Nanobody design against immunity protein Imm1

The target is immunity protein Imm1 from Eubacteriales: MLVCANNGNFPANDKDELKTALNAACGEIWLGEGTDSYPCMAILCCEDGASINYFESEGGTAYVSIGDKTRHGTIDVNIDGEVYQLSRGQIVPEEKILEIAEAFMNEMKLPECVEWEKI

The starting nanobody, numbered sequentially along its chain, is: EVQLQASGGGFVQPGGSLRLSCAASGYSYNYLAIGWFRQAPGKEREFVSAIEILERGNTYYADSVKGRFTISRDNSKNTVYLQMNSLRAEDTATYYCAPLRGTYEEWKRGESDYWGQGTQVTVSS

Computed backbone of the complex, before any changes:
Amino acid sequence: MLVCANNGNFPANDKDELKTALNAACGEIWLGEGTDSYPCMAILCCEDGASINYFESEGGTAYVSIGDKTRHGTIDVNIDGEVYQLSRGQIVPEEKILEIAEAFMNEMKLPECVEWEKI
Amino acid sequence: EVQLQASGGGFVQPGGSLRLSCAASGYSYNYLAIGWFRQAPGKEREFVSAIEILERGNTYYADSVKGRFTISRDNSKNTVYLQMNSLRAEDTATYYCAPLRGTYEEWKRGESDYWGQGTQVTVSS
């Protein structure tokens, strides 16, 4: 597993290495077997969690995380000078980020520990 | 909600070049890509090219434009460009940009949640 971010690429082969890599990563965070492999995940962090995208294949089906469905509206996040609008309902809490990332690392498929919406 | 505005069309002779611009007023992770489509009078709208929103974004081209058109983006200006080279009479159409969801196969069918105003490209000898 490779954790790719704006500030570098961080290998991770177990839960402790994954936690260390995610803590070190800044900006737009990508998980995969390599820098251009599928499946892969993108993690966009904000103050109260992250919005997570899962990409099954190039040009194929993609998914976005479902967090608290009662939350409405959007939040702006600035990642390396670029502003992204995240739906508040897509944000999973911080404690779920590692759980989702670990499930992906171990199984290399859509994690079942969270709900997903097809894009 | 993303809002897209296409511009840069014009009249050009065969073999000429034009660059189209698609200005966005924000990005949303509810859309995977920004794509270019074109429609000639009396024809169905057809897919031209797309670029994925994220940093690993792949580019996609219809076979009829591959090698002649190049899609790119400038994130500092929230703008996607379509560089059109070696233009032919059959490239004459109104060109639209649109946000894209779903799969590449669905994009090729010309499906989008929103269509802005297009920009006219006319290639004539």

Binding has not been measured, and every structure and outcome here is a computed prediction.

The first round puts arginine in place of the binder's Asn58 (CDR2) and tyrosine in place of Thr103 (CDR3), and predicted affinity falls sharply. Asn58 hydrogen-bonds to the target's Tyr38 and Glu58, while Thr103 rests against target Gly60. With both swaps, the model cannot place the nanobody reliably. Either larger side chain might crowd the interface, but their effects cannot be separated.

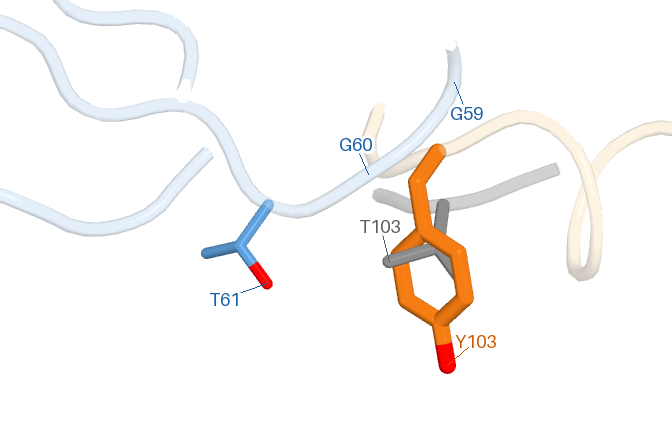
Tyrosine in place of Thr103 near target Gly59, Gly60 and Thr61, with the old side chain gray, the new one orange and target residues blue. Each close-up shows one of several predicted models, with close polar atoms joined by dashes; the text follows the consensus of the predictions, so the two can differ.

Next come arginine in place of Glu55 (CDR2) and phenylalanine in place of Tyr104 (CDR3), and the pair scores above the starting design. Glu55 sits close to the like charge of target Glu82. Arginine removes that pairing and keeps the backbone hydrogen bond to target Glu28, while Phe104 meets target Gly59 just as tyrosine does. Relief of repulsion is a plausible cause, though neither swap is tested alone. Both are carried forward into the parent sequence, on which later rounds build.

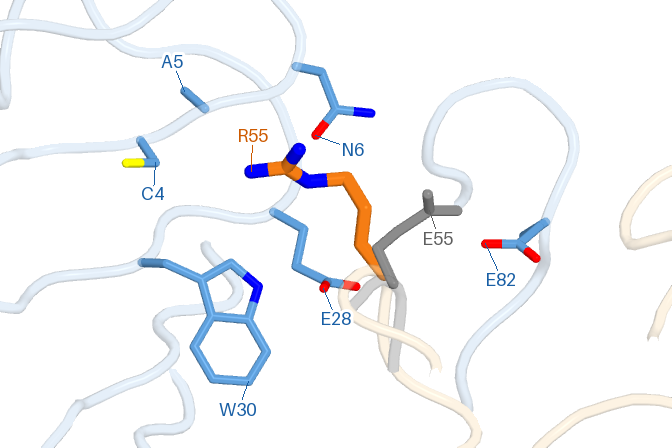
Arginine in place of Glu55, with target Ala5, Glu28, Trp30 and Glu82.

Asparagine in place of Arg56, in CDR2, is predicted to be very harmful. The arginine lies against the target's Trp30, Asp36 and Cys40 and hydrogen-bonds to the backbone of Thr35 and Ser37. The variant has no dependable docked position, perhaps because a short, neutral side chain cannot reach from the tryptophan to that loop.

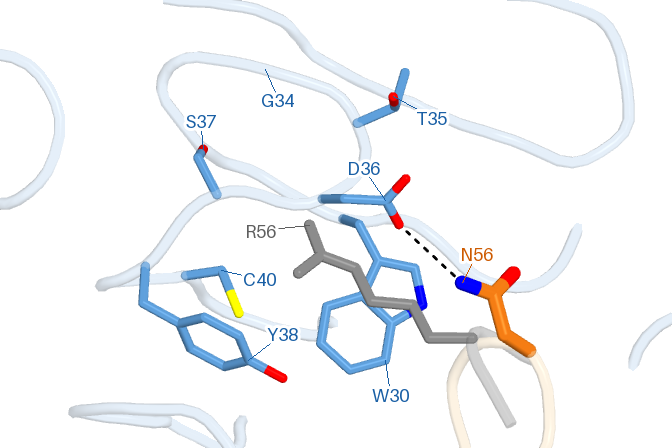
Asparagine in place of Arg56, beside target Trp30, Thr35, Asp36 and Ser37.

With arginine in place of Asn30, in CDR1, predicted affinity stays about level. Asparagine hydrogen-bonds to target Ser87 and Gln90, whereas arginine only grazes target Ile119. Those bonds appear to be dispensable, but the swap gains nothing and the parent sequence keeps Asn30.

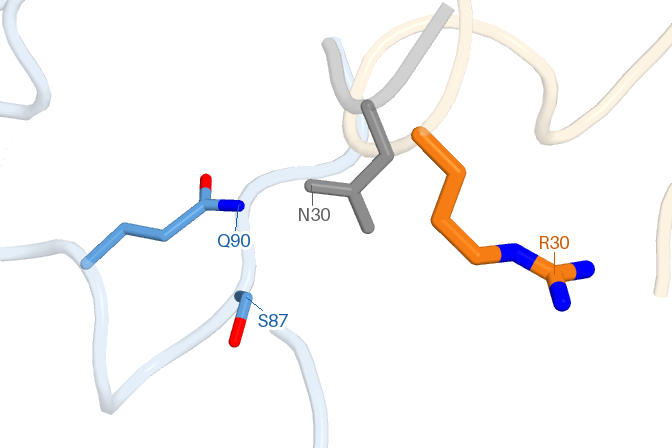
Arginine in place of Asn30, with target Ser87 and Gln90.

Glycine in place of Tyr29 (CDR1), together with threonine in place of Arg56, comes out behind in the prediction. Tyr29 nestles among the target's Leu44, Ser51, Asn53 and Leu86 and hydrogen-bonds to the backbone of Ala42. Glycine retains only the backbone pairing with target Gln85. Thr56 still touches target Trp30 but loses the neighboring loop. Both swaps strip away contacts, so this round cannot apportion the loss.

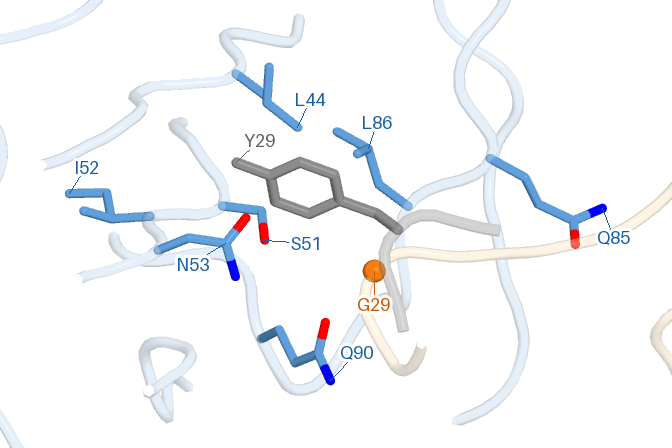
Glycine in place of Tyr29, among target Leu44, Ser51, Asn53 and Leu86.

Tyrosine in place of Arg56 scores far below the parent sequence. Arginine's contacts with target Trp30 and the loop around Thr35 give way to a complex too uncertain to interpret. Size alone seems insufficient here: a rigid, neutral ring lacks arginine's flexibility and its several hydrogen-bond donors.

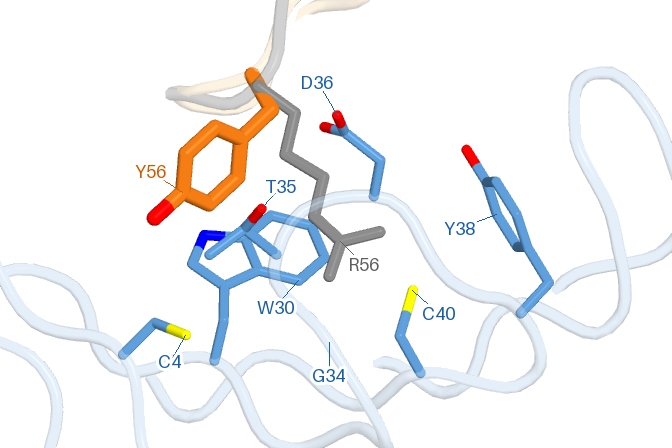
Tyrosine in place of Arg56, near target Trp30, Thr35, Asp36 and Cys40.

Valine in place of Leu32, in CDR1, is predicted to be harmless, though no improvement. The shorter side chain keeps its contact with target Ile119 and gives up Ala62. Elsewhere, binder Arg101 gains a salt bridge to target Glu117, and binder Tyr27 and Tyr29 pick up packing, which may offset the loss. Leucine stays.

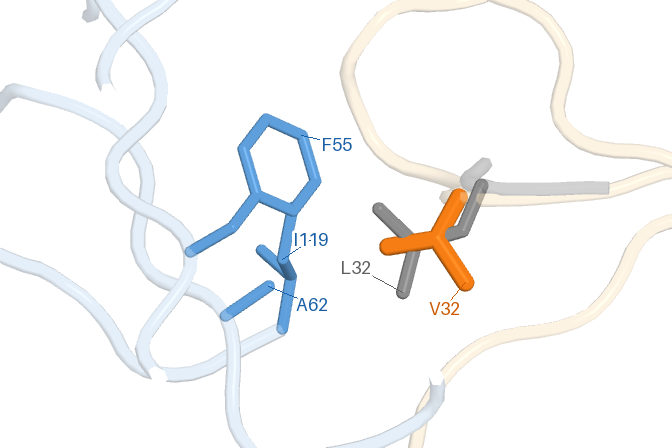
Valine in place of Leu32, with target Phe55, Ala62 and Ile119.

Predicted affinity falls with glutamate in place of Phe104. Both residues lie against target Gly59 and share a backbone hydrogen bond with it, so the contacts do not account for the drop. A ring may cover the glycine better, or the negative charge may sit poorly by a loop that also carries the target's Glu58.

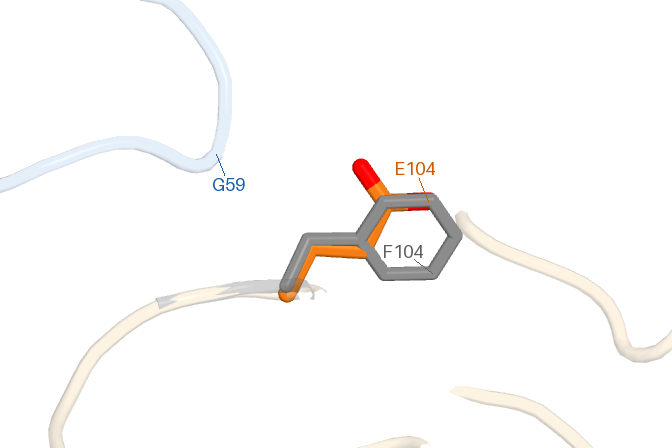
Glutamate in place of Phe104, next to target Gly59.

Serine in place of Thr103 also comes out behind in the prediction. It touches target Gly60 as threonine does, and binder Tyr29 even gains contact with target Tyr84. The contacts offer no clear reason, although threonine's extra methyl group could improve the fit or steady CDR3.

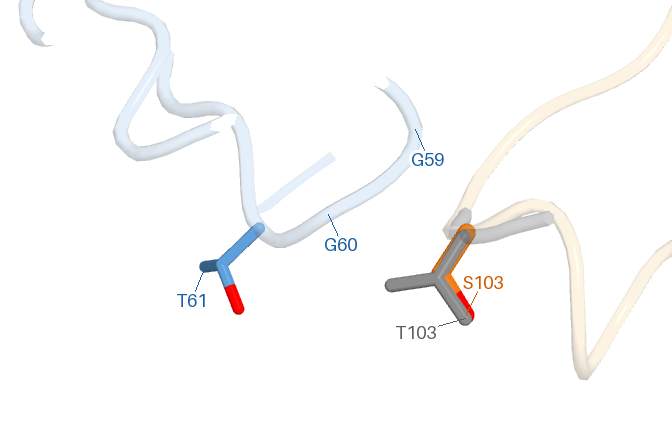
Serine in place of Thr103, beside target Gly59, Gly60 and Thr61.

The next round combines glutamate in place of Ser28 (CDR1) with tyrosine in place of Arg101 (CDR3), and predicted affinity drops steeply. Serine just brushes target Gln85, and the glutamate makes only glancing contact with target Gly73, Thr74 and Ser87. Arg101 rests on target Ile119, which tyrosine hardly reaches, and binder Tyr29 loses its contact with target Leu86. The nanobody seems to shift, and either swap could be responsible.

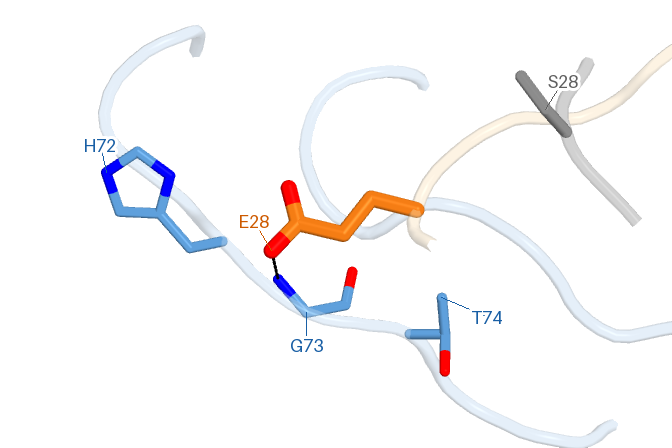
Glutamate in place of Ser28 near target His72, Gly73 and Thr74, with the old binder laid onto the new pose.

Threonine in place of Arg56, this time alone, is predicted to be strongly harmful. Contact with target Trp30 survives, but the packing against Asp36 and Cys40 and the hydrogen bonds to Thr35 and Ser37 disappear. Like the asparagine and tyrosine results, this suggests that the site needs arginine's reach and donors. Since this swap alone does more damage than it does alongside Gly29, that earlier round cannot show that Tyr29 is essential.

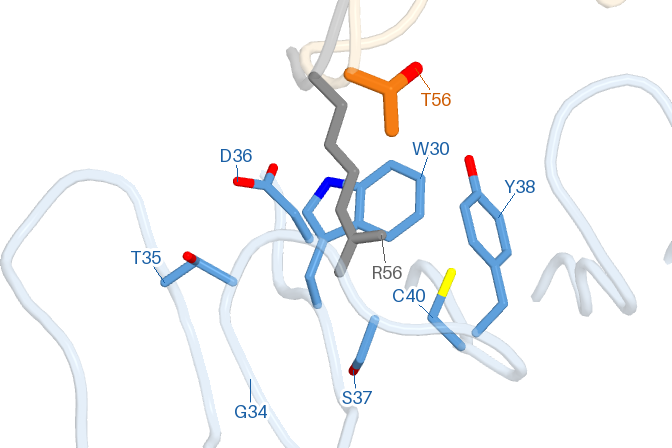
Threonine in place of Arg56, with target Trp30, Thr35, Asp36, Ser37 and Cys40.

Lysine in place of Leu54, in CDR2, scores below the parent sequence. Leucine contacts the target's Glu28, Trp30, Phe55 and Tyr84. Lysine keeps Trp30 and Phe55 and adds a hydrogen bond to target Asn53, but leaves Glu28 and Tyr84. Holding a charge in this largely aromatic patch probably costs more than the new bond returns.

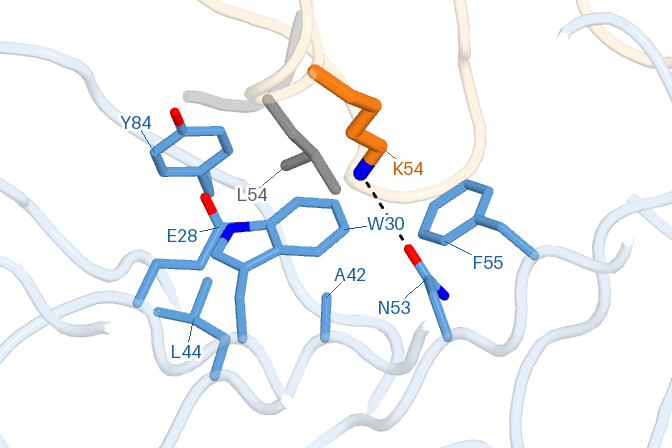
Lysine in place of Leu54, among target Glu28, Trp30, Asn53, Phe55 and Tyr84.

With asparagine in place of Thr103, predicted affinity falls. The contact with target Gly60 persists, so again the contacts leave the result unexplained. Serine and asparagine both lack threonine's branch next to the backbone, which hints that this shape matters more than polarity alone.

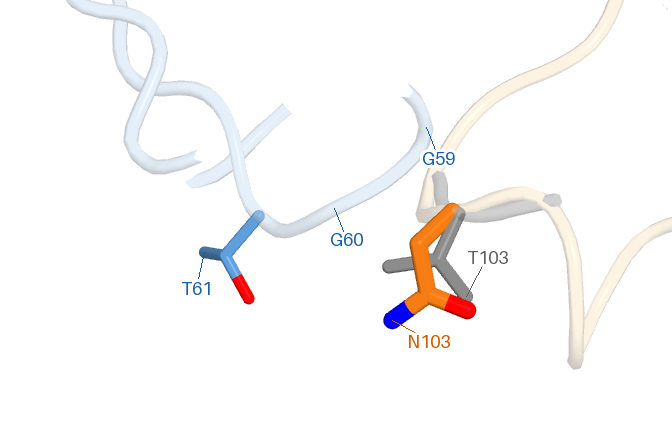
Asparagine in place of Thr103, near target Gly59, Gly60 and Thr61.

Lysine in place of Gly26, in CDR1, is predicted to be helpful. Glycine scarcely meets target Val83, whereas lysine extends along Val83 and Gln85 and forms a salt bridge with target Asp76. Binder Asn78, in the framework, also gains a hydrogen bond to the backbone of Val83. The long side chain appears to put an unused surface to work while delivering a complementary charge. Lys26 joins the parent sequence.

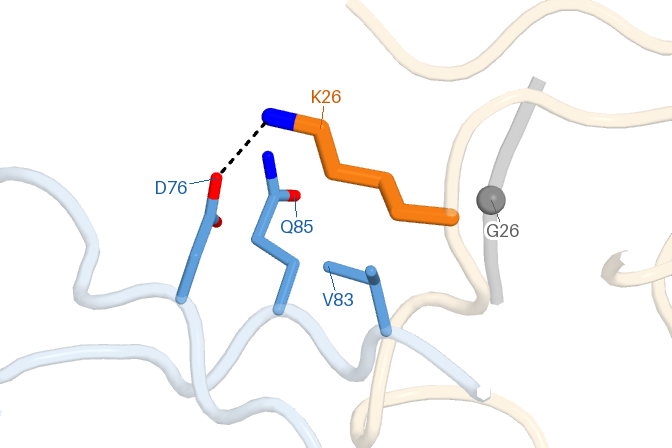
Lysine in place of Gly26, with target Asp76, Val83 and Gln85.

Lysine in place of Arg55 leaves predicted affinity essentially unchanged. Arginine hydrogen-bonds to the backbone of target Cys4 and Glu28, while lysine bonds to the backbone of target Ala5 and lies against Glu28. Both keep the hydrogen bond from their own backbone to Glu28. Either long, positive side chain seems to suit the site, and Arg55 is retained.

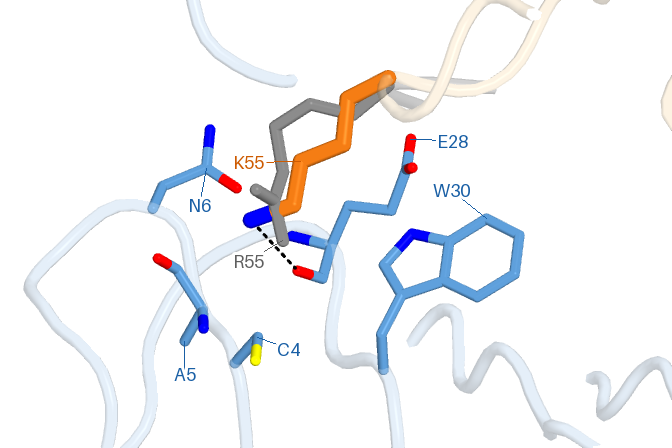
Lysine in place of Arg55, beside target Cys4, Ala5 and Glu28.

Glycine in place of Leu54 comes out ahead in the prediction. In this parent sequence leucine packs against target Glu28, Trp30 and Tyr84, and glycine keeps only faint contact with Glu28 and Tyr84. Other binder residues adjust: Tyr29 gains a hydrogen bond to target Glu28, and Arg55 settles against target Asn6 and Glu28, although a few other contacts are lost. Removing the side chain may give CDR2 room or flexibility that neither leucine nor lysine allows. Gly54 is carried forward.

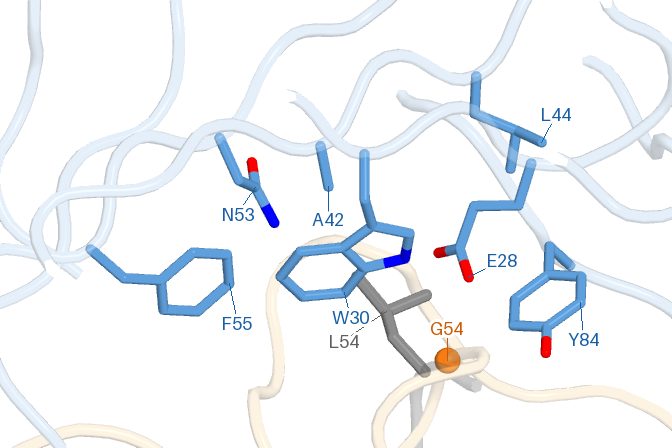
Glycine in place of Leu54, with target Glu28, Trp30, Phe55 and Tyr84.

Tryptophan in place of Arg55, paired with tyrosine in place of Thr103, scores far below the parent sequence. Arg55 lies along the target's Ala5, Asn6, Glu28 and Trp30, and Thr103 sits against target Gly60. With both rings present, no trustworthy complex emerges. Tyr103 also features in the first round's poor prediction, which makes it suspect, but it is never tested alone and the tryptophan could be at fault too.

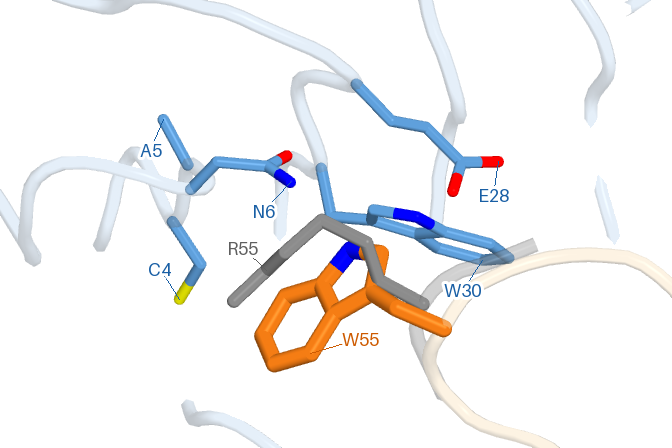
Tryptophan in place of Arg55, near target Ala5, Asn6, Glu28 and Trp30.

The best design overall carries Lys26, Gly54, Arg55 and Phe104. It scores far above the starting nanobody, and its interface is modelled with confidence. Its sequence is: EVQLQASGGGFVQPGGSLRLSCAASKYSYNYLAIGWFRQAPGKEREFVSAIEIGRRGNTYYADSVKGRFTISRDNSKNTVYLQMNSLRAEDTATYYCAPLRGTFEEWKRGESDYWGQGTQVTVSS

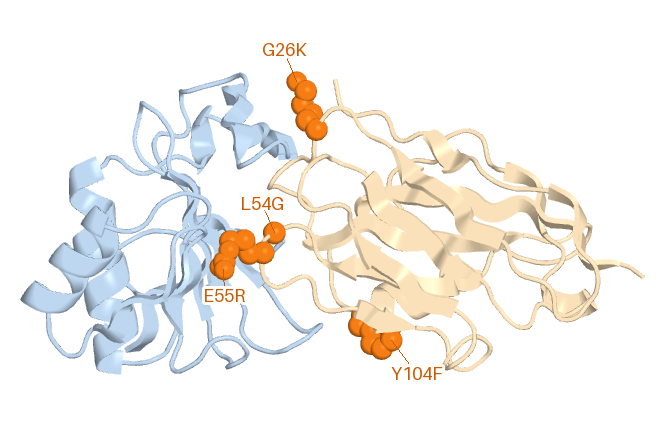
The whole final complex, with the target pale blue, the binder pale orange and the side chains that differ from the start as orange spheres.

Against Imm1, the predictions most clearly favor arginine at binder position 56, where it spans target Trp30 and the loop from Gly34 to Ser37. They also favor lysine at 26 to meet target Asp76, arginine or lysine at 55 beside target Glu28, and glycine at 54. In CDR3 they prefer threonine at 103 and an aromatic ring at 104, against target Gly60 and Gly59. The modelled interface also rests on binder Tyr27 and Tyr29 along the target strand from Val83 to Leu86, Asn58 and Tyr60 at the target's Glu58 loop, Arg73 at target Glu82, and Arg101 and Gly102 at target Ile119, although none of these is tested alone. Position 30 tolerates arginine, and position 32 tolerates valine.

The swaps the predictions disfavor are asparagine, threonine or tyrosine at 56, lysine at 54, serine or asparagine at 103, and glutamate at 104. Tyrosine at 101 or 103, tryptophan at 55, arginine at 58 and glutamate at 28 appear only in pairs that score very poorly, so they call for caution without being individually ruled out.